The target is prophage pi2 protein 38.

Target sequence: MEQAELFSLLKSAGLPVAYHHFKKPPAPPYLVCLFAYSNNFGADNGVYSKANNYQVELYTTKKDPETENLVESALDAAEIYWEKSEAYIESEELFQVLYAVEI

Starting binder, a nanobody numbered sequentially from its first residue: QVQLQQSGGGLVQAGGSLRLSCAASGRTSDIFRMGWFRQAPGKEREFVGGIIWVIGKTTYADSVRGRFTISRDDAKATVYLQMNSLKPEDTAVYYCATQLGPSKYFREERVDIWGQGTQVTVSS

Predicted starting complex, target first:
Amino acid sequence: MEQAELFSLLKSAGLPVAYHHFKKPPAPPYLVCLFAYSNNFGADNGVYSKANNYQVELYTTKKDPETENLVESALDAAEIYWEKSEAYIESEELFQVLYAVEI
Amino acid sequence: QVQLQQSGGGLVQAGGSLRLSCAASGRTSDIFRMGWFRQAPGKEREFVGGIIWVIGKTTYADSVRGRFTISRDDAKATVYLQMNSLKPEDTAVYYCATQLGPSKYFREERVDIWGQGTQVTVSS
């Protein structure tokens, strides 16, 4: 799966999505998506396999399991592996759910 | 307010092929998945196959994998089911189905809009 397809999938969850950041963040909930790193498994003459790791960040004003389910259901439908963590960002007064996704 | 218009069914001999079409109209930007279910006489409606609209990812029931192919035409908001190597057990009413918004599975109880149904009959 390519980055453009990941973005289309995330947009289909009905939330605003930007790469890396918004110039002017919309009212929560919204998503930010960015490339984190790749895991490359080389053989003799080059990359044998490639796994690209993206961070998908969901921002909400409170813990919002319904909105999390929209994002997770889209990822699950596409059979994308993801891991989830969360934090409260005091300076922004926002709840952040971080999805580490591999595509 | 998505409407589905099905076409393409009929009678065919075993080993033959048919192509079903399902055209969506209305607020088609809300579509997450489209695909087909089928119901043979006296049996429950079963999943046949589906496509995640925006990324083109297809999934098929085991009973049809390798014989049926789903494709889409974005410009016409239309999904196609190409049915090859048809068998008598493929005889059923085929229903186009649309799921609005993400869901992990394409299950009957999670279908938002059904097409009217089209008969496919496969004779020996």

Every structure and outcome below is computed by a structural model, not measured: likely, but unverified.

## Variant 1: Arg107Lys

Arg107 sits in CDR3 of the binder and has no steady contact with the target. The swap to Lys keeps the positive charge and changes the shape of the side chain.

Relative to the starting design, Arg107Lys is predicted to leave complex formation with the target about the same. Lys107 makes no steady contact either, which fits a like-for-like swap away from the interface. The starting design remains the best design so far.

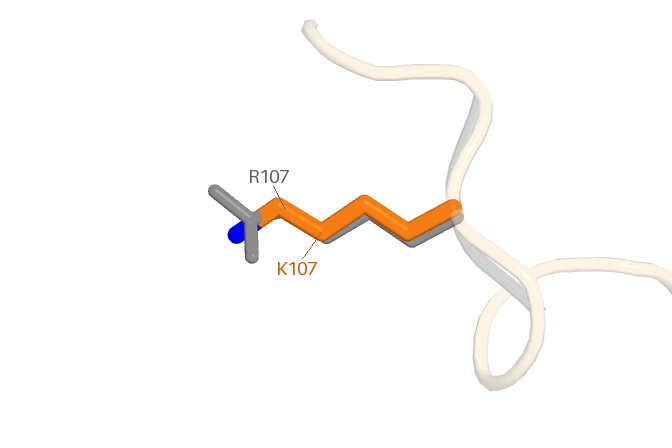
Close-up of Arg107Lys, with the old side chain in gray and the new one in orange; no target residue, which would be blue, is close enough to be drawn. Each close-up shows one of several predicted models, with close polar atoms joined by dashes; a bond that most other predictions lack is treated as absent in the text.

## Variant 2: Ile52Asp + Lys57Arg + Pro102Glu + Ser103Gln

In CDR2, Ile52 rests against the target's Ala77 and Ala78, while Lys57 touches Ala78 and Glu79 and forms a salt bridge with Glu79. In CDR3, Pro102 meets Ala13, Ser73 and Ala74, and Ser103 lightly touches Ser73 and Ala77.

Under these four swaps, the predicted affinity moves sharply downward, and the best design so far stands. The model no longer places the complex with confidence, so no new contacts can be read. One likely factor is that Asp52 and Glu102 bring charge to places where Ile and Pro met mostly small, nonpolar residues, but the swaps are not separated.

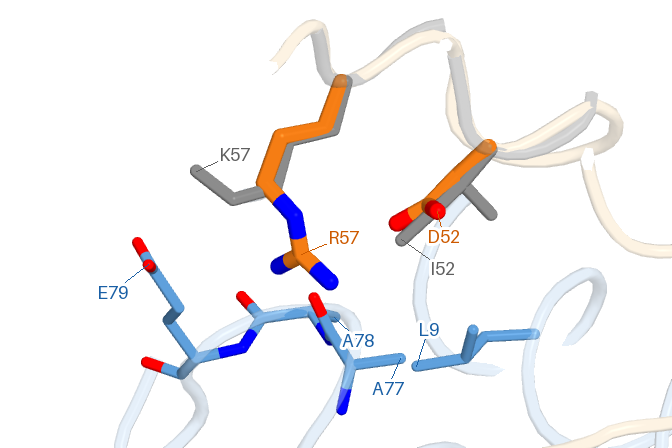
Close-up of Ile52Asp and Lys57Arg, laid onto the earlier design's pose, with the target's Leu9, Ala77, Ala78 and Glu79.

## Variant 3: Phe32Leu + Arg33Lys + Ile55Thr + Lys104Tyr

Phe32, in CDR1, is in contact with the target's Leu9, Ser12, Ala74 and Ala77; its neighbor Arg33 only grazes Ala77. Ile55 in CDR2 covers Glu5 and Leu9, and Lys104 in CDR3 lies against Asp76.

The predicted effect of this combination on target engagement is a large reduction relative to the best design so far, which is kept. The binding pose is again uncertain. Losing a positive charge beside Asp76 and nonpolar bulk beside Leu9 may both contribute; this variant cannot say how much.

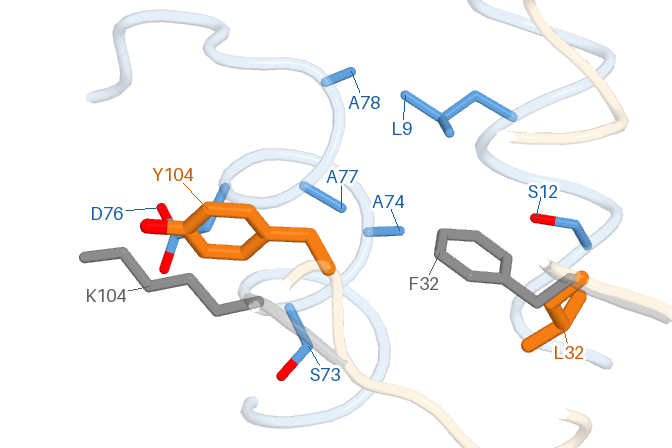
Close-up of Phe32Leu and Lys104Tyr, laid onto the earlier design's pose, with target residues including Leu9, Ser12, Ala74 and Asp76.

## Variant 4: Phe32Lys

Now position 32 is tested alone. The aromatic ring that touches the target's Leu9, Ser12, Ala74 and Ala77 gives way to a flexible, charged chain.

Scoring Phe32Lys suggests far poorer binding to the target, so Phe32 stays. No reliable pose emerges. A plausible reading is that a positive charge is poorly suited to a patch made largely of Leu and Ala.

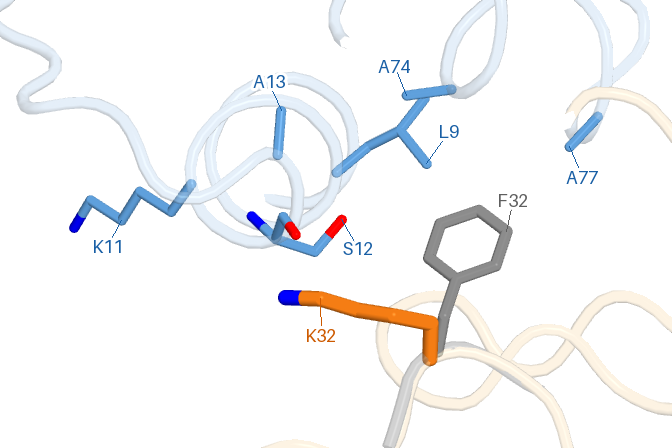
Close-up of Phe32Lys, laid onto the earlier design's pose, with target residues including Leu9, Ser12, Ala74 and Ala77.

## Variant 5: Phe32Trp

The same Phe32, with the same four target neighbors, is replaced by a larger aromatic residue. Nonpolar character is largely kept; size is not.

With Trp32 in place, the binder is predicted to fall far behind the best design so far, which is unchanged. The model cannot settle on a pose. Aromaticity alone therefore seems insufficient, and the extra bulk may be hard to accommodate.

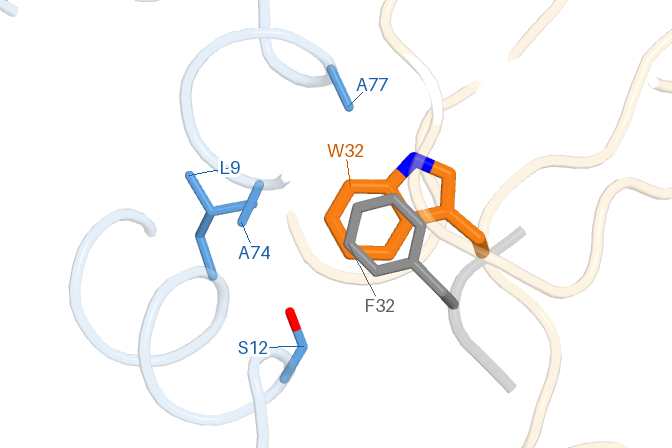
Close-up of Phe32Trp with the target's Leu9, Ser12, Ala74 and Ala77.

## Variant 6: Arg33Met + Val54Phe + Lys57Asp + Ser103Leu

Val54, in CDR2, touches the target's Ser8. Lys57 pairs with Glu79 and also meets Ala78. Arg33 and Ser103 make only light contacts, both with Ala77 and the latter also with Ser73.

If these four swaps are introduced, the predicted verdict for binding is severe impairment, and none is carried forward. The pose is not dependable. Lys57Asp puts a negative charge where a positive one faced Glu79, so repulsion is a reasonable suspect, though not an isolated one.

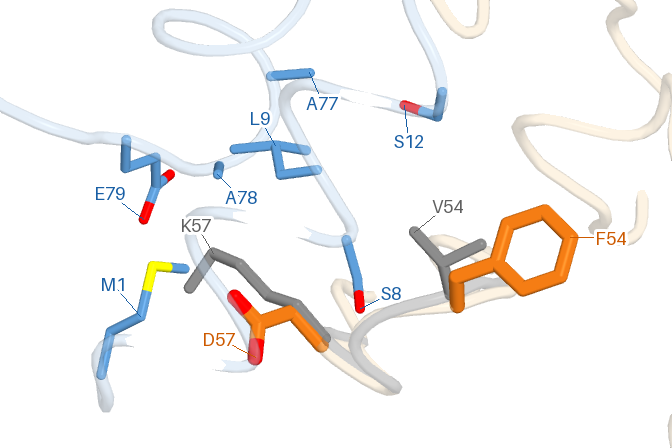
Close-up of Val54Phe and Lys57Asp, laid onto the earlier design's pose, with target residues including Ser8, Ala78 and Glu79.

## Variant 7: Phe32Leu

This swap, seen earlier in company, is now made alone. Leu is nonpolar like Phe, but smaller and without a ring, and it faces the same Leu9, Ser12, Ala74 and Ala77.

Relative to the best design so far, Phe32Leu is predicted to strongly disfavor complex formation, so Phe32 is retained. No trustworthy contacts remain to compare. Being nonpolar does not appear to be enough here; the size or aromatic ring of Phe probably matters.

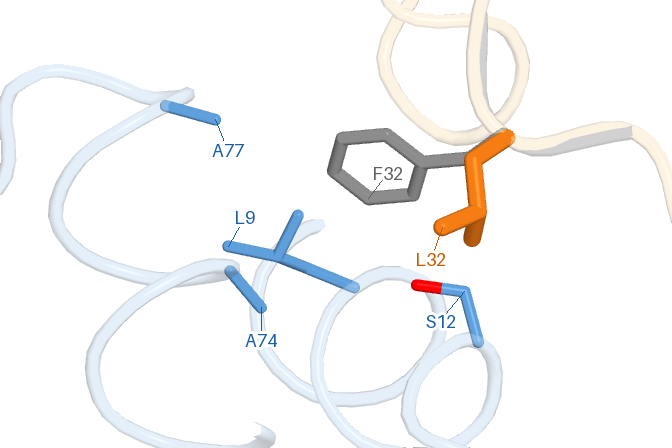
Close-up of Phe32Leu, laid onto the earlier design's pose, with the target's Leu9, Ser12, Ala74 and Ala77.

## Variant 8: Val54Asn + Ile55Phe + Lys57Phe + Ser103Leu

Three CDR2 positions change together: Val54 against the target's Ser8, Ile55 against Glu5 and Leu9, and Lys57 against Ala78 and Glu79. Ser103, in CDR3, lightly touches Ser73 and Ala77.

Under this combination, the predicted affinity drops a long way, and the best design so far is unchanged. The modelled complex is too uncertain to read. Lys57Phe removes the charge that pairs with Glu79, which may be part of the cost.

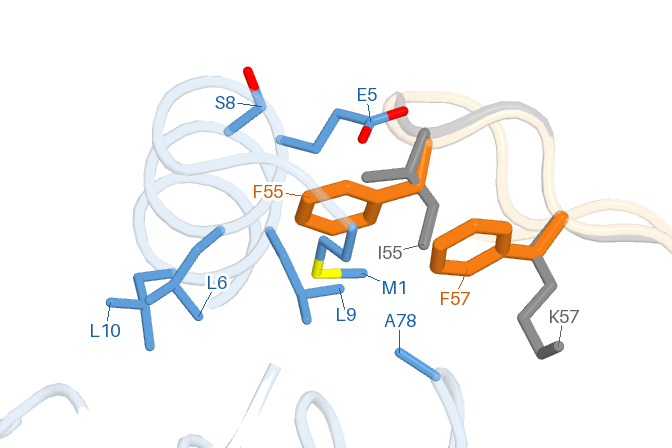
Close-up of Ile55Phe and Lys57Phe, laid onto the earlier design's pose, with target residues including Glu5, Leu9 and Ala78.

## Variant 9: Lys104Asn

Lys104 lies against the target's Asp76. Asn is shorter and polar, but carries no charge.

The predicted effect of Lys104Asn on target engagement is a plain reduction, so Lys104 stays. Asn104 still touches Asp76, while Ile52 loses its contact with Ala78. The missing attraction between opposite charges probably explains some of the loss.

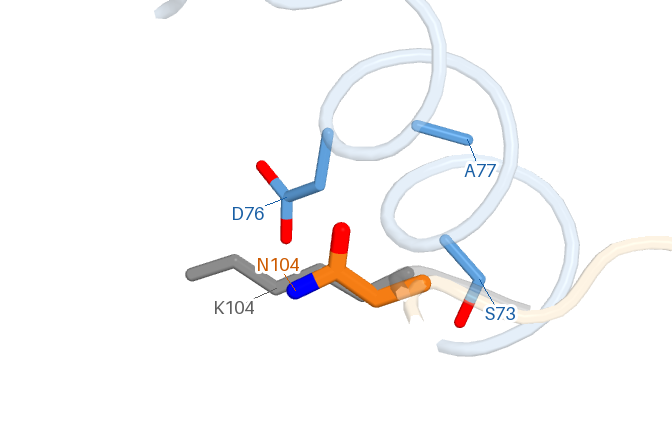
Close-up of Lys104Asn with the target's Ser73, Asp76 and Ala77.

## Variant 10: Phe32Ile + Val54Leu + Ile55Leu + Lys104His

Phe32 covers Leu9, Ser12, Ala74 and Ala77 on the target; Val54 meets Ser8; Ile55 meets Glu5 and Leu9; Lys104 meets Asp76. Three of the swaps exchange one nonpolar side chain for another.

Scoring the combination suggests much poorer binding to the target, and the best design so far holds. The pose is unresolved. Ile32 lacks the aromatic ring of Phe, a likely contributor, but the other swaps remain untested alone.

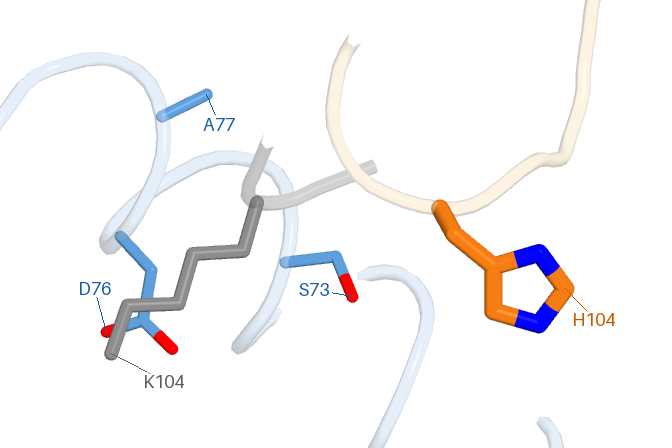
Close-up of Lys104His, laid onto the earlier design's pose, with the target's Ser73, Asp76 and Ala77.

## Variant 11: Arg33Gln + Ile52Thr + Val54Gly + Ser103Asn

Ile52 touches the target's Ala77 and Ala78, and Val54 touches Ser8. Arg33 and Ser103 sit at the edge of contact, near Ala77.

With these swaps in place, the binder is predicted to perform far worse than the best design so far, which is kept. No contacts can be assigned confidently. Ile52Thr and Val54Gly both trim nonpolar surface from CDR2, which may weaken its grip.

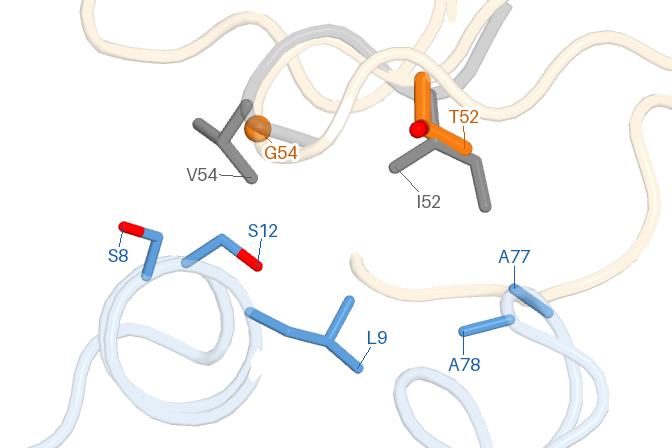
Close-up of Ile52Thr and Val54Gly, laid onto the earlier design's pose, with target residues including Ser8, Ala77 and Ala78.

## Variant 12: Arg33Lys

Arg33, in CDR1, makes only a slight contact with the target's Ala77. Lys preserves its charge.

If Arg33Lys is introduced, the predicted verdict for binding is impairment, plain rather than large, and Arg33 stays. Lys33 makes the same slight contact with Ala77, so the contacts do not explain the result.

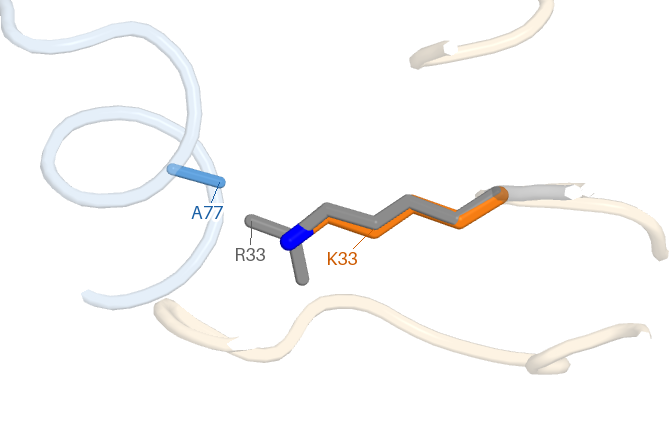
Close-up of Arg33Lys with the target's Ala77.

## Variant 13: Gly101Val

Gly101, in CDR3, has no side chain beyond a hydrogen and no steady contact with the target. Val adds a small nonpolar group.

Relative to the best design so far, Gly101Val is predicted to favor complex formation, and it becomes the new best. Val101 lightly touches the target's Leu70, while Phe32 loses its contact with Ser12. The added nonpolar surface near Leu70 may help.

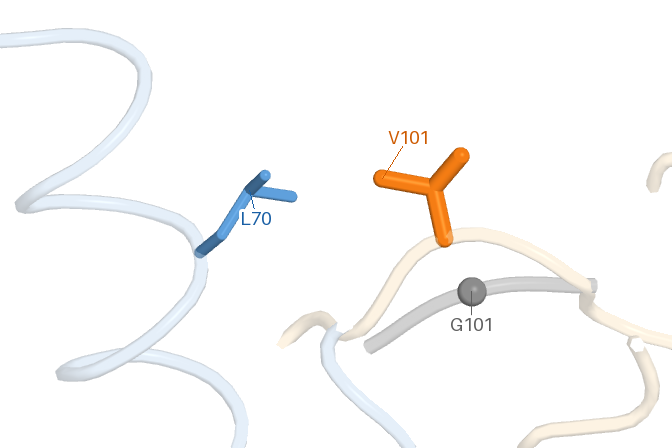
Close-up of Gly101Val with the target's Leu70.

## Variant 14: Ile55Tyr

From here Val101 is in place. Ile55 still covers the target's Glu5 and Leu9; Tyr is larger, aromatic and partly polar.

Under Ile55Tyr, the predicted affinity moves far downward, so Ile55 stays. Tyr55 keeps Glu5 and gains Met1 and Ala78, but loses Leu9, and Phe32 loses Leu9 too. More neighbors do not mean a better fit: the bulkier side chain may disturb the packing around Leu9.

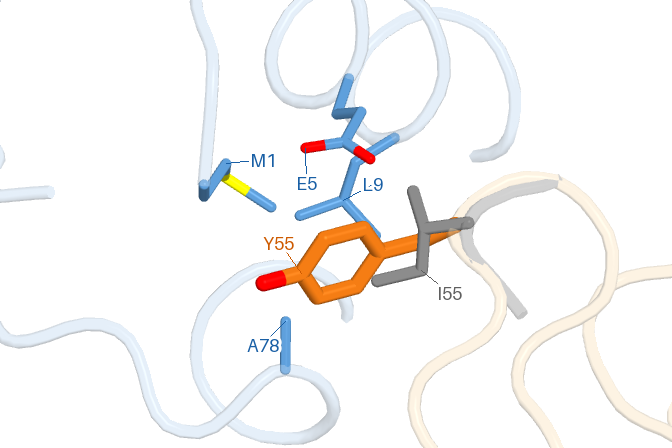
Close-up of Ile55Tyr with the target's Met1, Glu5, Leu9 and Ala78.

## Variant 15: Phe32Leu + Ile52Tyr + Pro102Gln + Ser103Asn

In the Val101 design, Phe32 meets the target's Leu9, Ala74 and Ala77, Ile52 meets Ala77 and Ala78, and Pro102 meets Ala13, Ser73 and Ala74. Ser103 lightly touches Ser73 and Ala77.

The predicted effect on target engagement is a large reduction, and the Val101 design remains best. The pose is again unclear. Phe32Leu was heavily unfavorable alone in the starting design, so it may account for much of this loss.

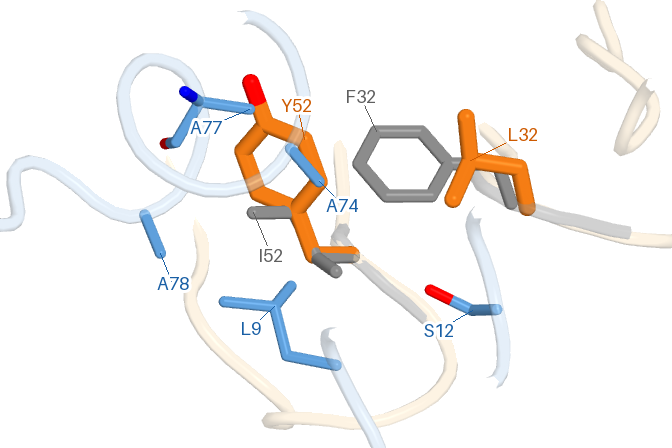
Close-up of Phe32Leu and Ile52Tyr, laid onto the earlier design's pose, with target residues including Leu9, Ala74, Ala77 and Ala78.

## Variant 16: Arg107Lys

The first swap returns, now alongside Val101. Arg107 still has no steady contact with the target.

Scoring Arg107Lys suggests essentially unchanged binding to the target, and the swap is not carried forward. Lys107 also stays clear of steady contact, consistent with a charge-preserving change outside the interface.

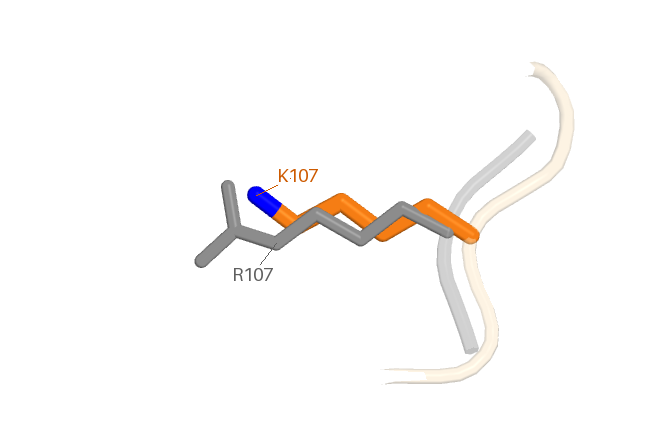
Close-up of Arg107Lys in the Val101 design; no target residue is close enough to be drawn.

## Variant 17: Ser29Asp + Leu100Phe + Arg107Lys + Arg110Thr

Ser29 is in CDR1; the other three are in CDR3. None steadily touches the target in the Val101 design.

With all four swaps in place, the binder is predicted to outperform the best design so far, and all four are kept. None of the new side chains gains a steady contact, so the contacts do not explain the gain. Arg107Lys alone changes little, which points to the other swaps or to the combination.

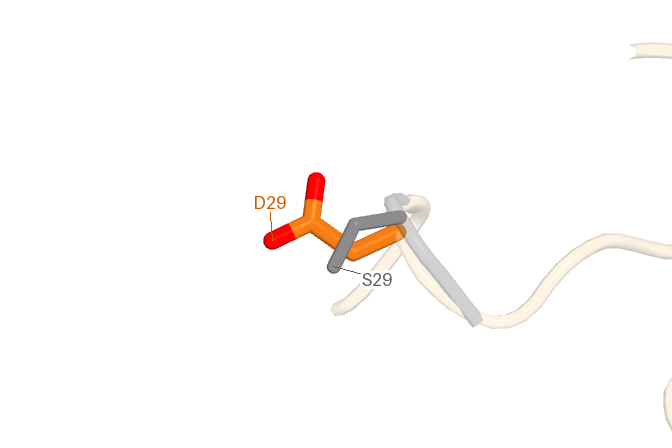
Close-up of Ser29Asp; no target residue is close enough to be drawn.

## The final design

The overall best carries Gly101Val, Ser29Asp, Leu100Phe, Arg107Lys and Arg110Thr. It is predicted to be far better than the start, with moderate confidence in its interface.

Final binder sequence: QVQLQQSGGGLVQAGGSLRLSCAASGRTDDIFRMGWFRQAPGKEREFVGGIIWVIGKTTYADSVRGRFTISRDDAKATVYLQMNSLKPEDTAVYYCATQFVPSKYFKEETVDIWGQGTQVTVSS

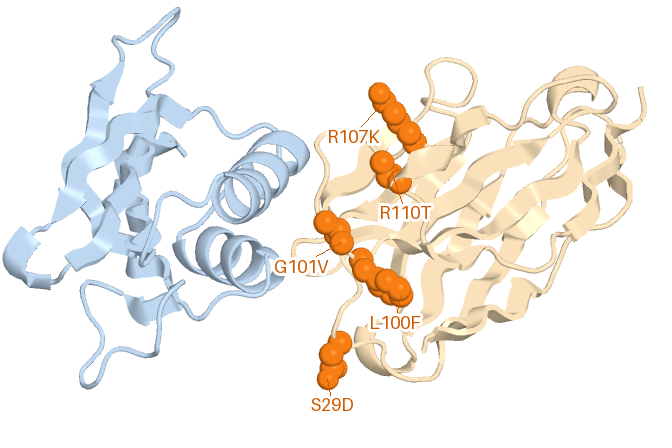
The whole final complex, with the target in pale blue, the binder in pale orange, and the side chains that differ from the start as orange spheres.

## What this target wants from a binder

The predictions favor a nonpolar center with charged edges. Phe32 is the clearest requirement: Leu, Lys and Trp each fail badly alone, so keep Phe against Leu9, Ser12, Ala74 and Ala77. Keep Ile55 beside Glu5 and Leu9, and avoid Tyr there; other replacements were tried only in combinations.

At the edges, Lys104 suits Asp76 better than Asn does. Lys57 pairs with Glu79, but its replacements, including the charge-preserving Arg, were never tested alone. Arg33 is favored over Lys for reasons the contacts do not show.

Ile52, Val54 and Pro102 supply further contacts worth preserving, though their individual importance is unresolved. Val101 is favored over Gly, position 107 tolerates Arg or Lys, and the final group of swaps is best treated as a set.